# Redesigning an antibody interface against Pseudomonas GrlR

The starting design is an antibody Fv, a pair of heavy and light variable domains, modelled against the negative regulator GrlR from Pseudomonas. Every structure and outcome here is computed, and none has been tested by experiment.

Target sequence: MDNGIYEVNFRASTQDFGSGLIVIKDGSVNGGDAHFLYRGTLTGTDAGVTASISVEQWKAGNRSVVGITNYKVEFKGTIANGQLKLSGNVTDHPQLALTVTGRKVAEAA

Starting design: VH: EVKLVESGGGLVQPGGSLSLSCAASGFTFSDHRMTWVRQPPGKALEWLALISSKKMLYTTEYSASVKGRFTISRDNSQSILYLQMNALRAEDSATYYCTRQVYLDNGFGYWGQGTTLTVSS VL: DIQMTQSPASLSVSVGETVTITCRATKNIYIFLAWYQQKQGRSPQLLVYAASNLADGVPSRFSGSGSGTQFSLRINSLQSEDFGNYYCQHYVMFPWTFGGGTKLEIK

Predicted complex (target, then binder):
């Protein structure tokens, strides 16, 4: 697993969202932005990685994928050379696709 | 003032190639996703392609009608959006629009005047 | 893919009348629908985004409503400059698709 602190950016069909930070350490993912927490797991596969991420509102605001404050996404993608690229759909909302890009900005403690 | 100006349209034979360009001004070009939309004469609008912002690493999306034949790209130093069109067909005849979404609105709030492509023998 | 069905295909109405145009999606698009106006020989212009929000500079006689799979654009007290073509478009997922359009003509 490529442990580290990553700056991440989210894309939906509807818009490019702002950035957030995540910490990847030993298969755990923890992070957030100004309004949402991201928590979950990341697992290596032969073809790359998968991640099961819960997104939960911690501060009221207007930015969400569809006005949903709590949701889960099953991501697939790659983490290599300090670069992260994931895509997936919101659980129970298959029209709501998310793409995440990220870069490693620091080592995890 | 946001301004988009398309150019490069013309008459092309079936199977031919043509590159369209869109000069952008009035905003920080690399911060915005950019889109091509077309409209055949007297017909509805059709979304073709999107290229994302710098933060999303300029990733692309294509409609099924053009995937594999058309390539969207951008020159962020000159603020120019491109559409390379190959293997052109008669059904590609249309007015082609360069568009930008309004950042908070997610609709196509900024449109160029369009450039016309005619594919005929 | 999500298809957009727009009705009616055309309307012939008089200045001062009220018009409603409808748009139906084949799948849930939540509120991620935009409306555009296109006058003959001109580029499209955004009227409404997120189903009900007016774009900057759009007169208050325009209003959008709906969610899920069924949406409407209402134009109160039509003006002569309102005649032209109207299109709906979803942007919930790729590919983005437009409705077939509604031609609004002077009676």
């Amino acid at each position: 697993m490529d442990n580290g602190i990553y700056e991440v950016n989210f894309r939906a069909s509807t818009q490019d969202f702002g950035s957030g930070l995540i910490v990847i350490k030993d298969g755990s993912v923890n992070g957030g932005d100004a309004h949402f927490l991201y928590r979950g797991t990341l697992t290596g596969t032969d073809a790359g990685v998968t991640a099961s991420i819960s997104v939960e509102q911690w501060k009221a605001g207007n930015r969400s994928v569809v006005g949903i404050t709590n949701y889960k996404v099953e991501f697939k993608g790659t983490i290599a050379n300090g670069q992260l690229k994931l895509s997936g759909n919101v659980t129970d909302h298959p029209q709501l696709a998310l793409t995440v890009t990220g870069r490693k900005v620091a080592e995890a403690a | 003032e946001v301004k988009l100006v398309e150019s490069g349209g013309g008459l092309v034979q079936p199977g031919g190639s043509l590159s369209l360009s869109c000069a952008a001004s009035g905003f920080t070009f690399s911060d915005h996703r950019m889109t091509w939309v077309r409209q055949p004469p007297g017909k509805a609008l059709e979304w073709l392609a999107l290229i994302s912002s710098k933060k999303m690493l300029y990733t692309t999306e294509y409609s099924a009608s053009v995937k594999g034949r058309f390539t969207i790209s951008r020159d962020n130093s000159q603020s120019i959006l491109y559409l390379q069109m190959n293997a052109l067909r008669a059904e590609d005849s249309a007015t082609y629009y360069c568009t930008r979404q309004v950042y908070l609105d997610n609709g196509f709030g900024y449109w160029g005047q369009g450039t016309t492509l005619t594919v005929s023998s | 893919d999500i298809q957009m069905t727009q009705s009616p295909a055309s309307l012939s109405v008089s200045v001062g009348e009220t018009v409603t145009i409808t748009c139906r999606a084949t799948k849930n698009i939540y509120i991620f629908l935009a409306w555009y106006q296109q006058k003959q020989g001109r580029s499209p212009q955004l009227l409404v985004y997120a189903a009900s929000n007016l774009a900057d500079g759009v007169p208050s006689r325009f209003s959008g409503s709906g969610s899920g799979t069924q949406f409407s654009l209402r134009i109160n007290s039509l003006q002569s400059e309102d005649f032209g073509n109207y299109y709906c478009q979803h942007y919930v997922m790729f590919p983005w698709t437009f409705g077939g359009g509604t031609k609004l003509e002077i009676k």

Residues are numbered sequentially along each chain, without an antibody numbering scheme. The Fv sits over target residues 9–16, where a strand leads into a loop. Heavy M56 lies against target N9, F10, R11 and D16, and heavy S53 hydrogen-bonds to D16. Heavy R33 forms a salt bridge with D16 and bonds to the target backbone at A12 and S13, but lies near the like-charged R11. Both CDR3 loops meet target S13 or T14, while light Y30 and F32 reach neighbouring target loops around V66 and H93–L96.

Each round is compared with the working design, the best found up to that point.

## 1. Heavy S53R

With heavy S53R, predicted binding goes up. The serine in CDR-H2 offers only a hydrogen bond to target D16. Arginine forms a salt bridge there, rests against D16 and F17, and bonds to the target backbone at F10, D16 and G18. Its reach and positive charge probably suit this acidic spot. The change is carried forward.

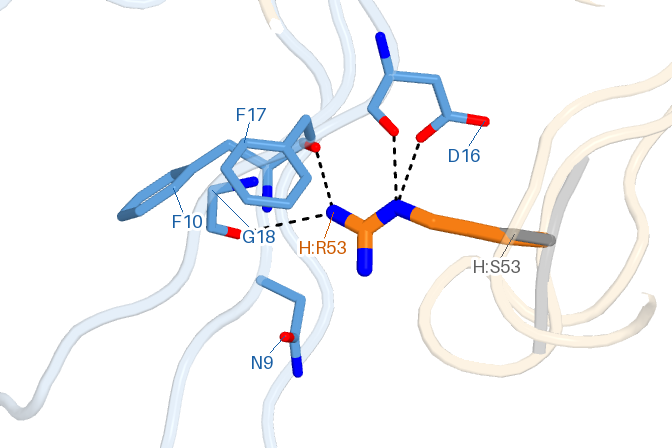
Heavy S53R beside target F10, D16, F17 and G18, with the old side chain gray, the new one orange and target residues blue, as in all close-ups. These views use one predicted model apiece and draw its polar contacts as dashes; the discussion ignores those that don't recur across predictions.

## 2. Heavy M56G

Heavy M56G sharply weakens predicted affinity. The CDR-H2 methionine spans two target strands, N9–R11 and T99–T101. Glycine removes that side chain and loosens the backbone, and the model can no longer place the Fv reliably. This suggests that methionine anchors the interface, and it stays.

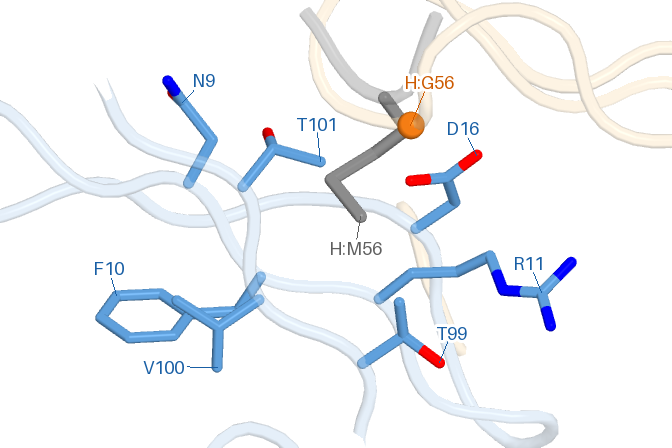
Heavy M56G, overlaid on the earlier pose, near target N9–R11 and T99–T101.

## 3. Heavy M56L + heavy Y103L + light I31K

The computed result for heavy M56L + heavy Y103L + light I31K is much weaker binding. No dependable pose emerges. Heavy Y103 has no consistent contact to lose, and light I31 only grazes target R63, though lysine there could be repelled. Branched leucine may also fit the strands less well than flexible methionine. The causes cannot be separated, and none of the changes is kept.

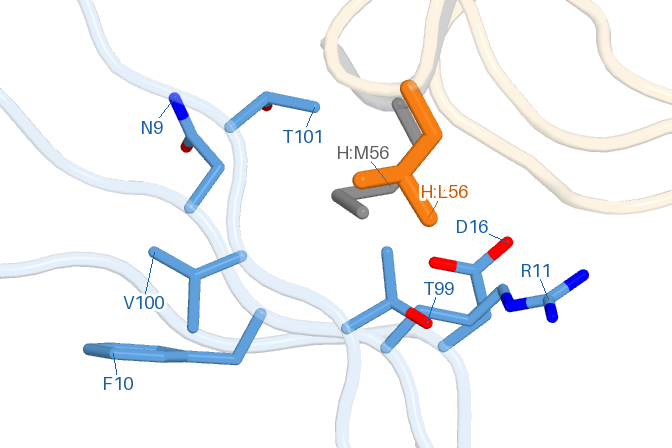
Heavy M56L, overlaid on the earlier pose, near target N9–R11 and T99–T101.

## 4. Heavy D105N

Introduced into the working design, heavy D105N leaves predicted binding about the same. The CDR-H3 aspartate leans on target Q15, whereas asparagine makes no lasting contact. Neighbouring heavy N106 gains a bond to the backbone of target T14. The negative charge appears dispensable, but with no gain the aspartate remains.

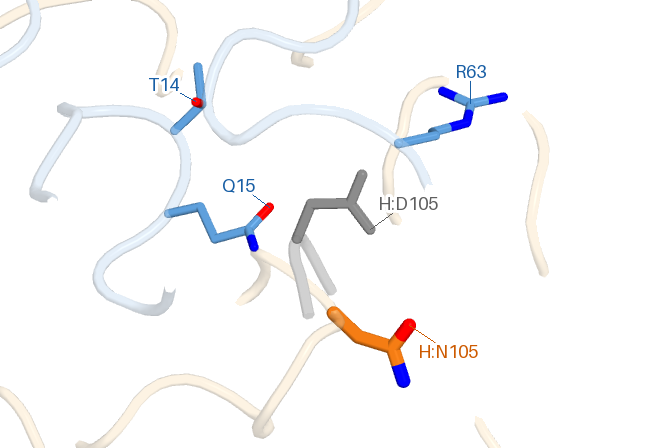
Heavy D105N near target T14, Q15 and R63.

## 5. Light Y30F + Y91F

By the model's reckoning, light Y30F + Y91F binds far more weakly than the working design. Light Y30 hydrogen-bonds to target H93 and lies against H93 and L96, while light Y91, in CDR-L3, engages target S13 and T14. Both changes remove only a hydroxyl, yet the pose becomes uncertain. Which loss matters is unresolved, and both tyrosines stay.

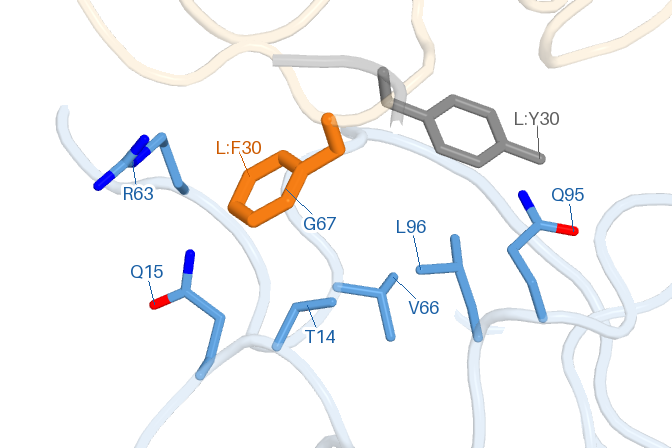
Light Y30F with target V66, Q95 and L96 among the surrounding residues.

## 6. Heavy R33Y + heavy D105Q + light V92Y

Under heavy R33Y + heavy D105Q + light V92Y, predicted binding falls steeply. Tyrosine cannot readily reproduce the bonds from heavy R33, in CDR-H1, to the backbone of target A12 and S13. Heavy D105 touches target Q15, and light V92 skims target S13, T14, Q95 and L96, where a large ring might crowd. With no credible pose, these remain possibilities, and the set is dropped.

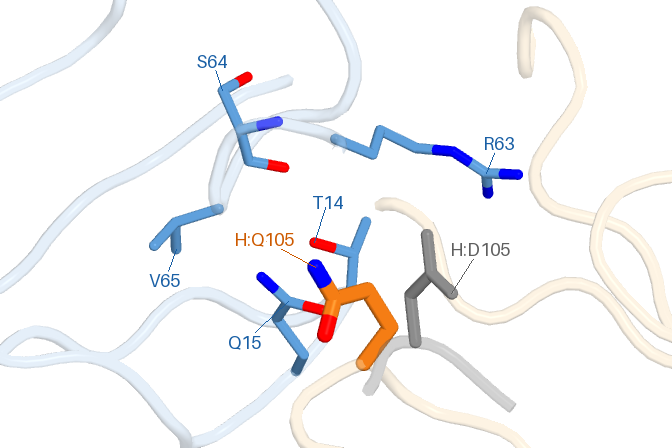
Heavy D105Q, overlaid on the earlier pose, near target T14, Q15 and R63–V65.

## 7. Heavy R33F

Heavy R33F greatly lowers predicted affinity. The model finds no convincing placement. Phenylalanine removes the like-charge pairing with target R11, but its ring cannot hydrogen-bond to the backbone at A12 and S13. This polar stretch seems to need a polar partner, so arginine is retained.

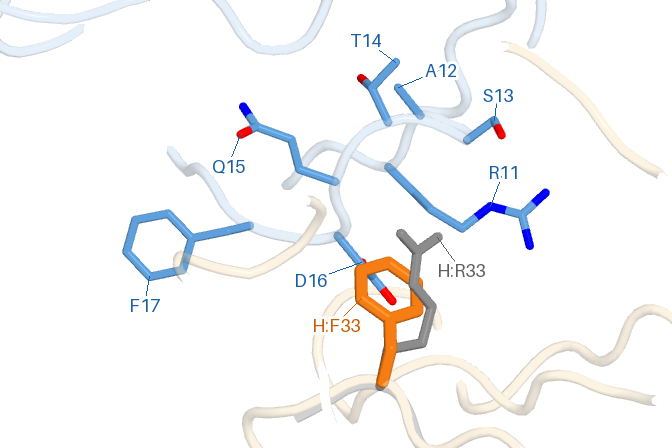
Heavy R33F, overlaid on the earlier pose, beside target R11–F17.

## 8. Heavy M56I + light F32Y

For heavy M56I + light F32Y, the calculation gives far weaker binding. Isoleucine branches close to the backbone and may not follow methionine across the target strands. The light change adds a hydroxyl to a ring resting on target T14 and G67. The pose is too uncertain to distinguish their effects, and the pair is discarded.

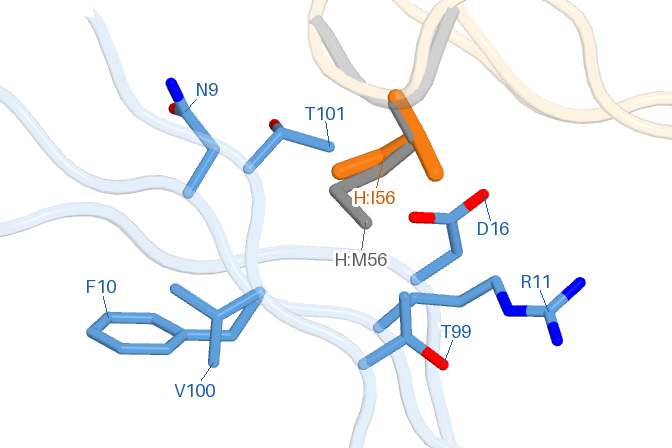
Heavy M56I, overlaid on the earlier pose, near target N9–R11 and T99–T101.

## 9. Heavy L104D + light V92E

Placed in the working design, heavy L104D + light V92E severely impairs predicted binding. Heavy L104, in CDR-H3, lies against target F17, and aspartate would trade that nonpolar contact for a charge near target D16. Glutamate adds another charge where light V92 brushes the target loops. Either could be costly, but no reliable pose shows which. Neither is kept.

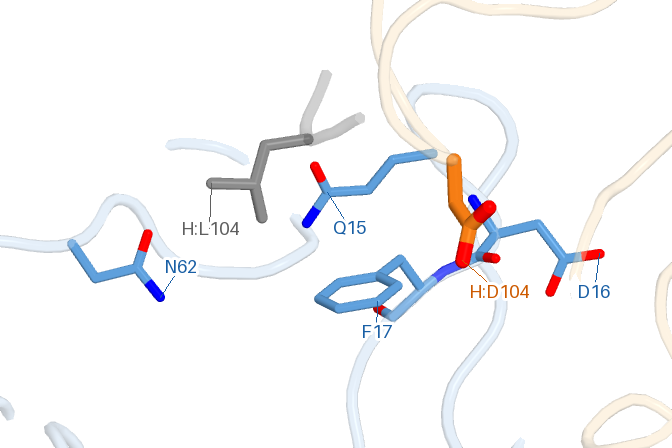
Heavy L104D, overlaid on the earlier pose, near target Q15–F17 and N62.

## 10. Heavy T59D + heavy L104Y + light Y30L

The model rates heavy T59D + heavy L104Y + light Y30L a stronger binder than the working design. Heavy T59 hardly reaches target R11, whereas aspartate forms a salt bridge with target K85. Heavy Y104 exchanges the F17 contact for a backbone hydrogen bond with target Q15. Light L30 gives up the bond to target H93 but fits against H93, Q95 and L96, so that bond is evidently not essential here. All three changes are carried forward, with no way to divide the credit.

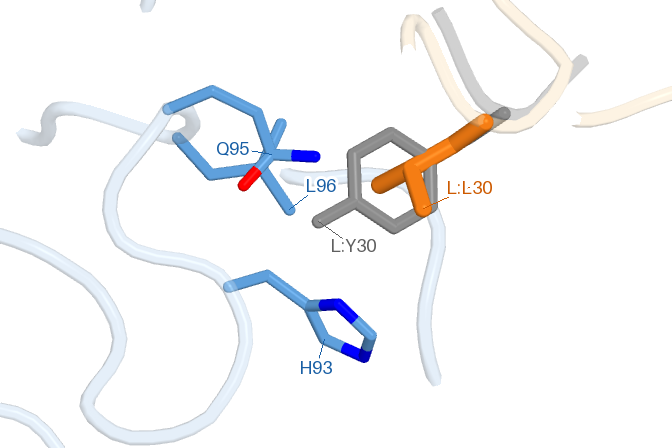
Light Y30L beside target H93, Q95 and L96.

## 11. Heavy F108R + light F32Y

Predicted binding rises with heavy F108R + light F32Y. Neither residue at heavy 108, in CDR-H3, holds a contact with the target. Light Y32 preserves the ring's contacts with target T14 and L96, shifts from G67 to V66, and bonds to the V66 backbone. That bond is a plausible source of the gain, although an indirect effect of arginine cannot be excluded. Both changes are adopted, and the result casts suspicion on heavy M56I in round 8.

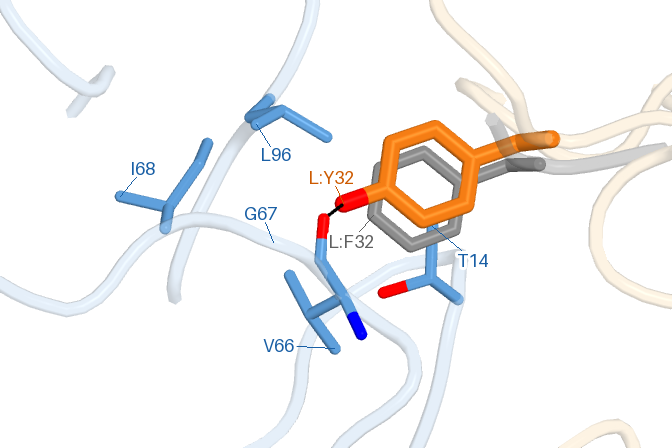
Light F32Y among target T14, V66, G67, I68 and L96.

## 12. Light Y32K

Light Y32K weakens predicted affinity. Lysine still touches target T14, but loses V66, L96 and the backbone bond, and brings a positive charge close to target R63. Lost packing and repulsion probably both contribute, and tyrosine stays.

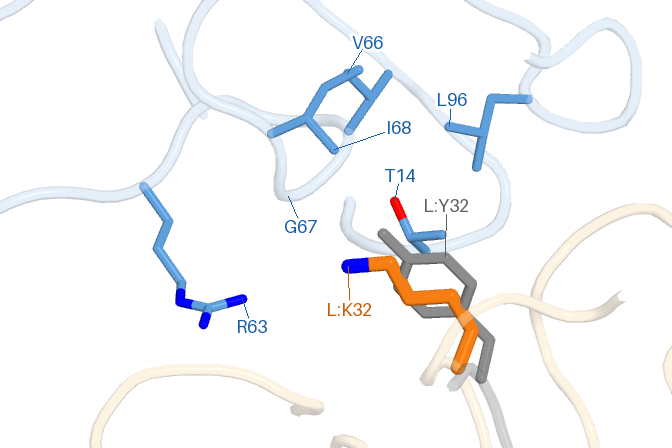
Light Y32K near target T14, R63, V66 and L96.

## 13. Light Y32W + Y91F

Binding computed for light Y32W + Y91F is much weaker. Tryptophan keeps the bond to the target V66 backbone and gains Q15 and G67, but leaves L96. Light F91 bonds through its backbone to target T14 instead of S13, and light M93 also loses its bond to S13. These shifts do not clearly explain so large a fall. Light Y91F also appears in round 5, making it suspect, though it is never tested alone. The pair is rejected.

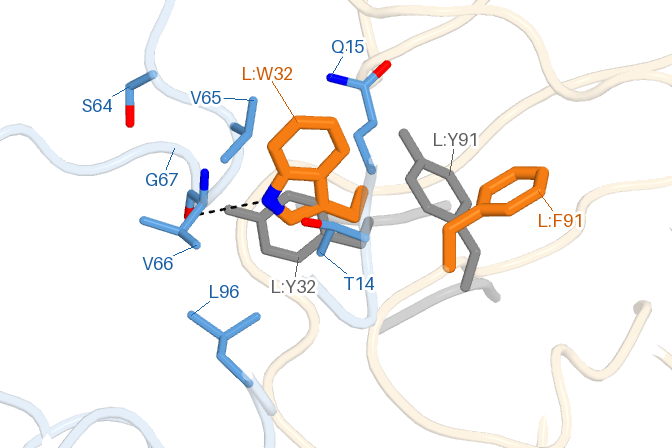
Light Y32W + Y91F near target T14, Q15, V66, G67 and L96.

## 14. Heavy R53N + M56E

Applied to the working design, heavy R53N + M56E strongly reduces predicted binding. Asparagine cannot maintain the salt bridge with target D16, and glutamate puts a charge where methionine covers the two strands. The model settles on no trustworthy pose. Either change could be responsible, and both are dropped.

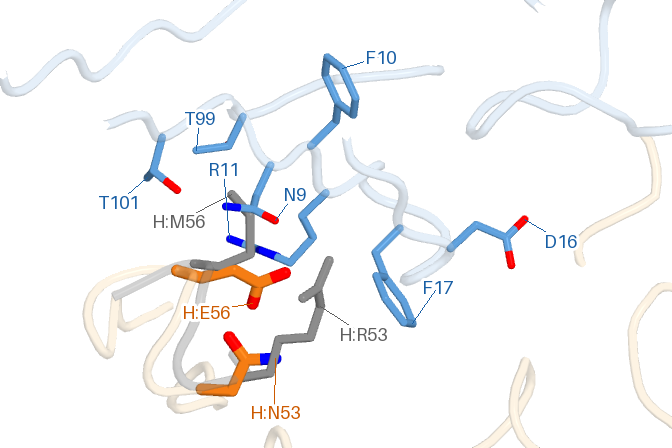
Heavy R53N + M56E near target N9–R11, D16, F17, T99 and T101.

## 15. Heavy R33E + K55Q

According to the model, heavy R33E + K55Q binds more strongly than the working design. Heavy E33 gives up arginine's contacts with target A12, S13 and D16 for a salt bridge with R11 and a hydrogen bond to Q15. Heavy Q55, in CDR-H2, loses lysine's links to target E7 and S19, keeps N9 and T101, and gains F17. Heavy Q101 and Y103 gain backbone bonds with target Q15, while the salt bridges from heavy R53 to target D16 and heavy D59 to target R11 disappear. Matching the charge of R11 may drive the improvement, but neither change is isolated. Both are carried forward.

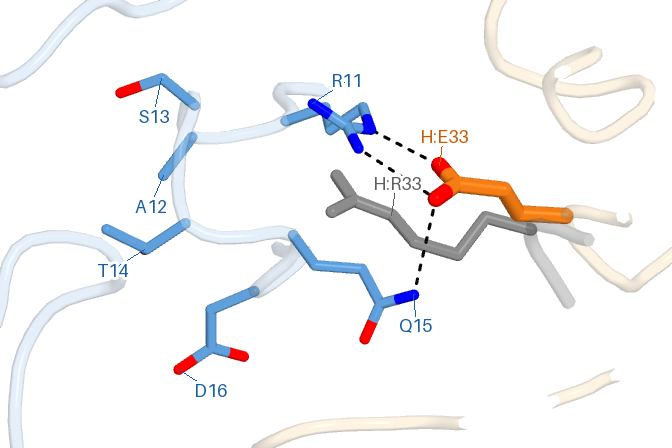
Heavy R33E beside target R11–D16.

## 16. Heavy R53N + Q101R

With heavy R53N + Q101R, predicted binding drops markedly. Heavy R53 now lies on target F17, which the shorter asparagine scarcely reaches. Heavy R101 keeps the backbone bond with target Q15, but heavy Y103 loses its own, and heavy Y104 leaves target D16. Reduced reach and a disturbed CDR-H3 are both plausible causes. The working design stands.

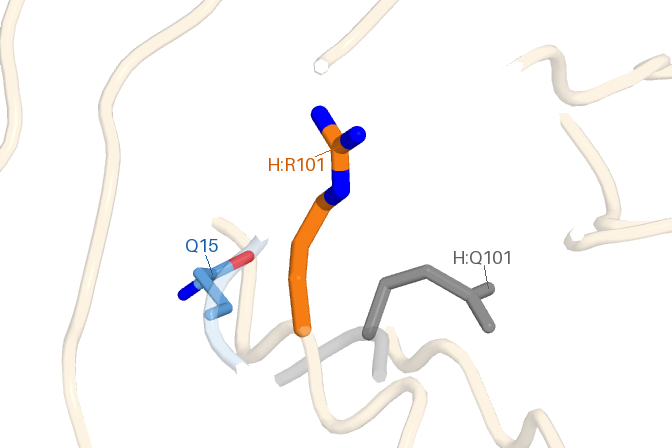
Heavy Q101R beside target Q15.

## 17. Heavy E33W + heavy Q55I + light L30S

Heavy E33W + heavy Q55I + light L30S substantially weakens predicted affinity. Tryptophan lies along target R11 and S13–D16 and bonds to D16, but forfeits glutamate's salt bridge. Heavy I55 retains only target N9, and the small light S30 loses hold of target H93, Q95 and L96. Broader contact at one position apparently fails to offset these losses, and the set is not kept.

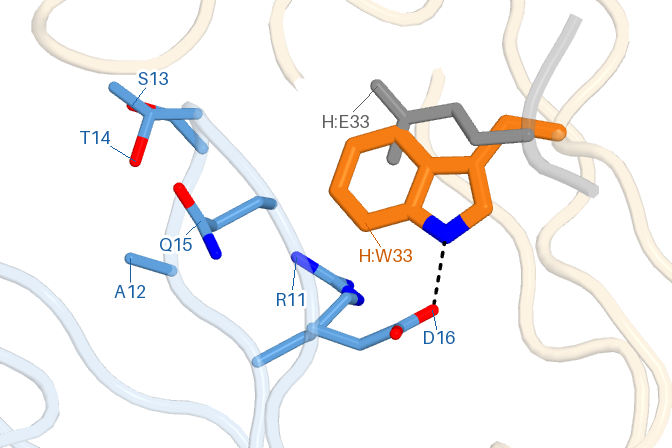
Heavy E33W beside target R11–D16.

## What the predictions favor against GrlR

The best design comes from round 15 and carries heavy R33E + S53R + K55Q + T59D + L104Y + F108R with light Y30L + F32Y. Its predicted binding is far better than that of the start, and its interface is modelled with confidence.

Final design: VH: EVKLVESGGGLVQPGGSLSLSCAASGFTFSDHEMTWVRQPPGKALEWLALISRKQMLYDTEYSASVKGRFTISRDNSQSILYLQMNALRAEDSATYYCTRQVYYDNGRGYWGQGTTLTVSS VL: DIQMTQSPASLSVSVGETVTITCRATKNILIYLAWYQQKQGRSPQLLVYAASNLADGVPSRFSGSGSGTQFSLRINSLQSEDFGNYYCQHYVMFPWTFGGGTKLEIK

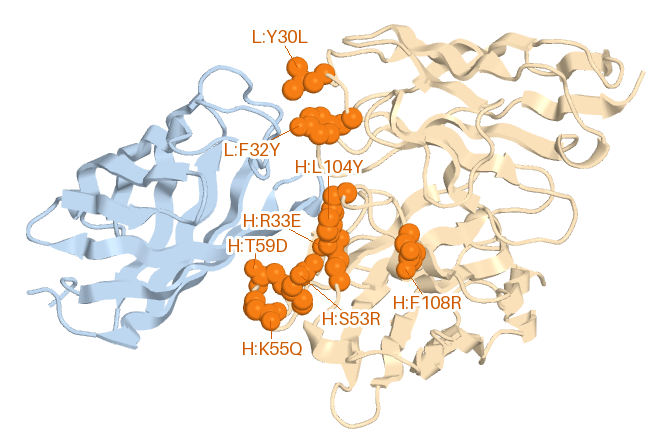
The final complex, with the target pale blue, the binder pale orange and side chains that differ from the start as orange spheres.

On the heavy chain, the predictions favor flexible, nonpolar M56 across the target strands and long R53 near target D16 and F17. Heavy 33 suits a charged, hydrogen-bonding side chain, with glutamate facing target R11 in the best design. Heavy D59 pairs with target K85, heavy Q55 meets target N9, F17 and T101, and heavy Q101, Y103 and Y104 gather around target Q15. Several of these residues arrive in combination, so their individual worth is uncertain.

On the light chain, they favor a sizeable hydrophobic residue at 30 against target H93–L96, tyrosine at 32 to pack and bond beside target V66, and tyrosine at 91 against target T14, with the rest of CDR-L3 holding target S13.

The clearest things to avoid are glycine at heavy 56, phenylalanine at heavy 33 and lysine at light 32. Other replacements of heavy M56, other aromatics at heavy 33, heavy R53N, light Y91F and acids at heavy 104 or light 92 also accompany weaker predicted binding, though only alongside further changes.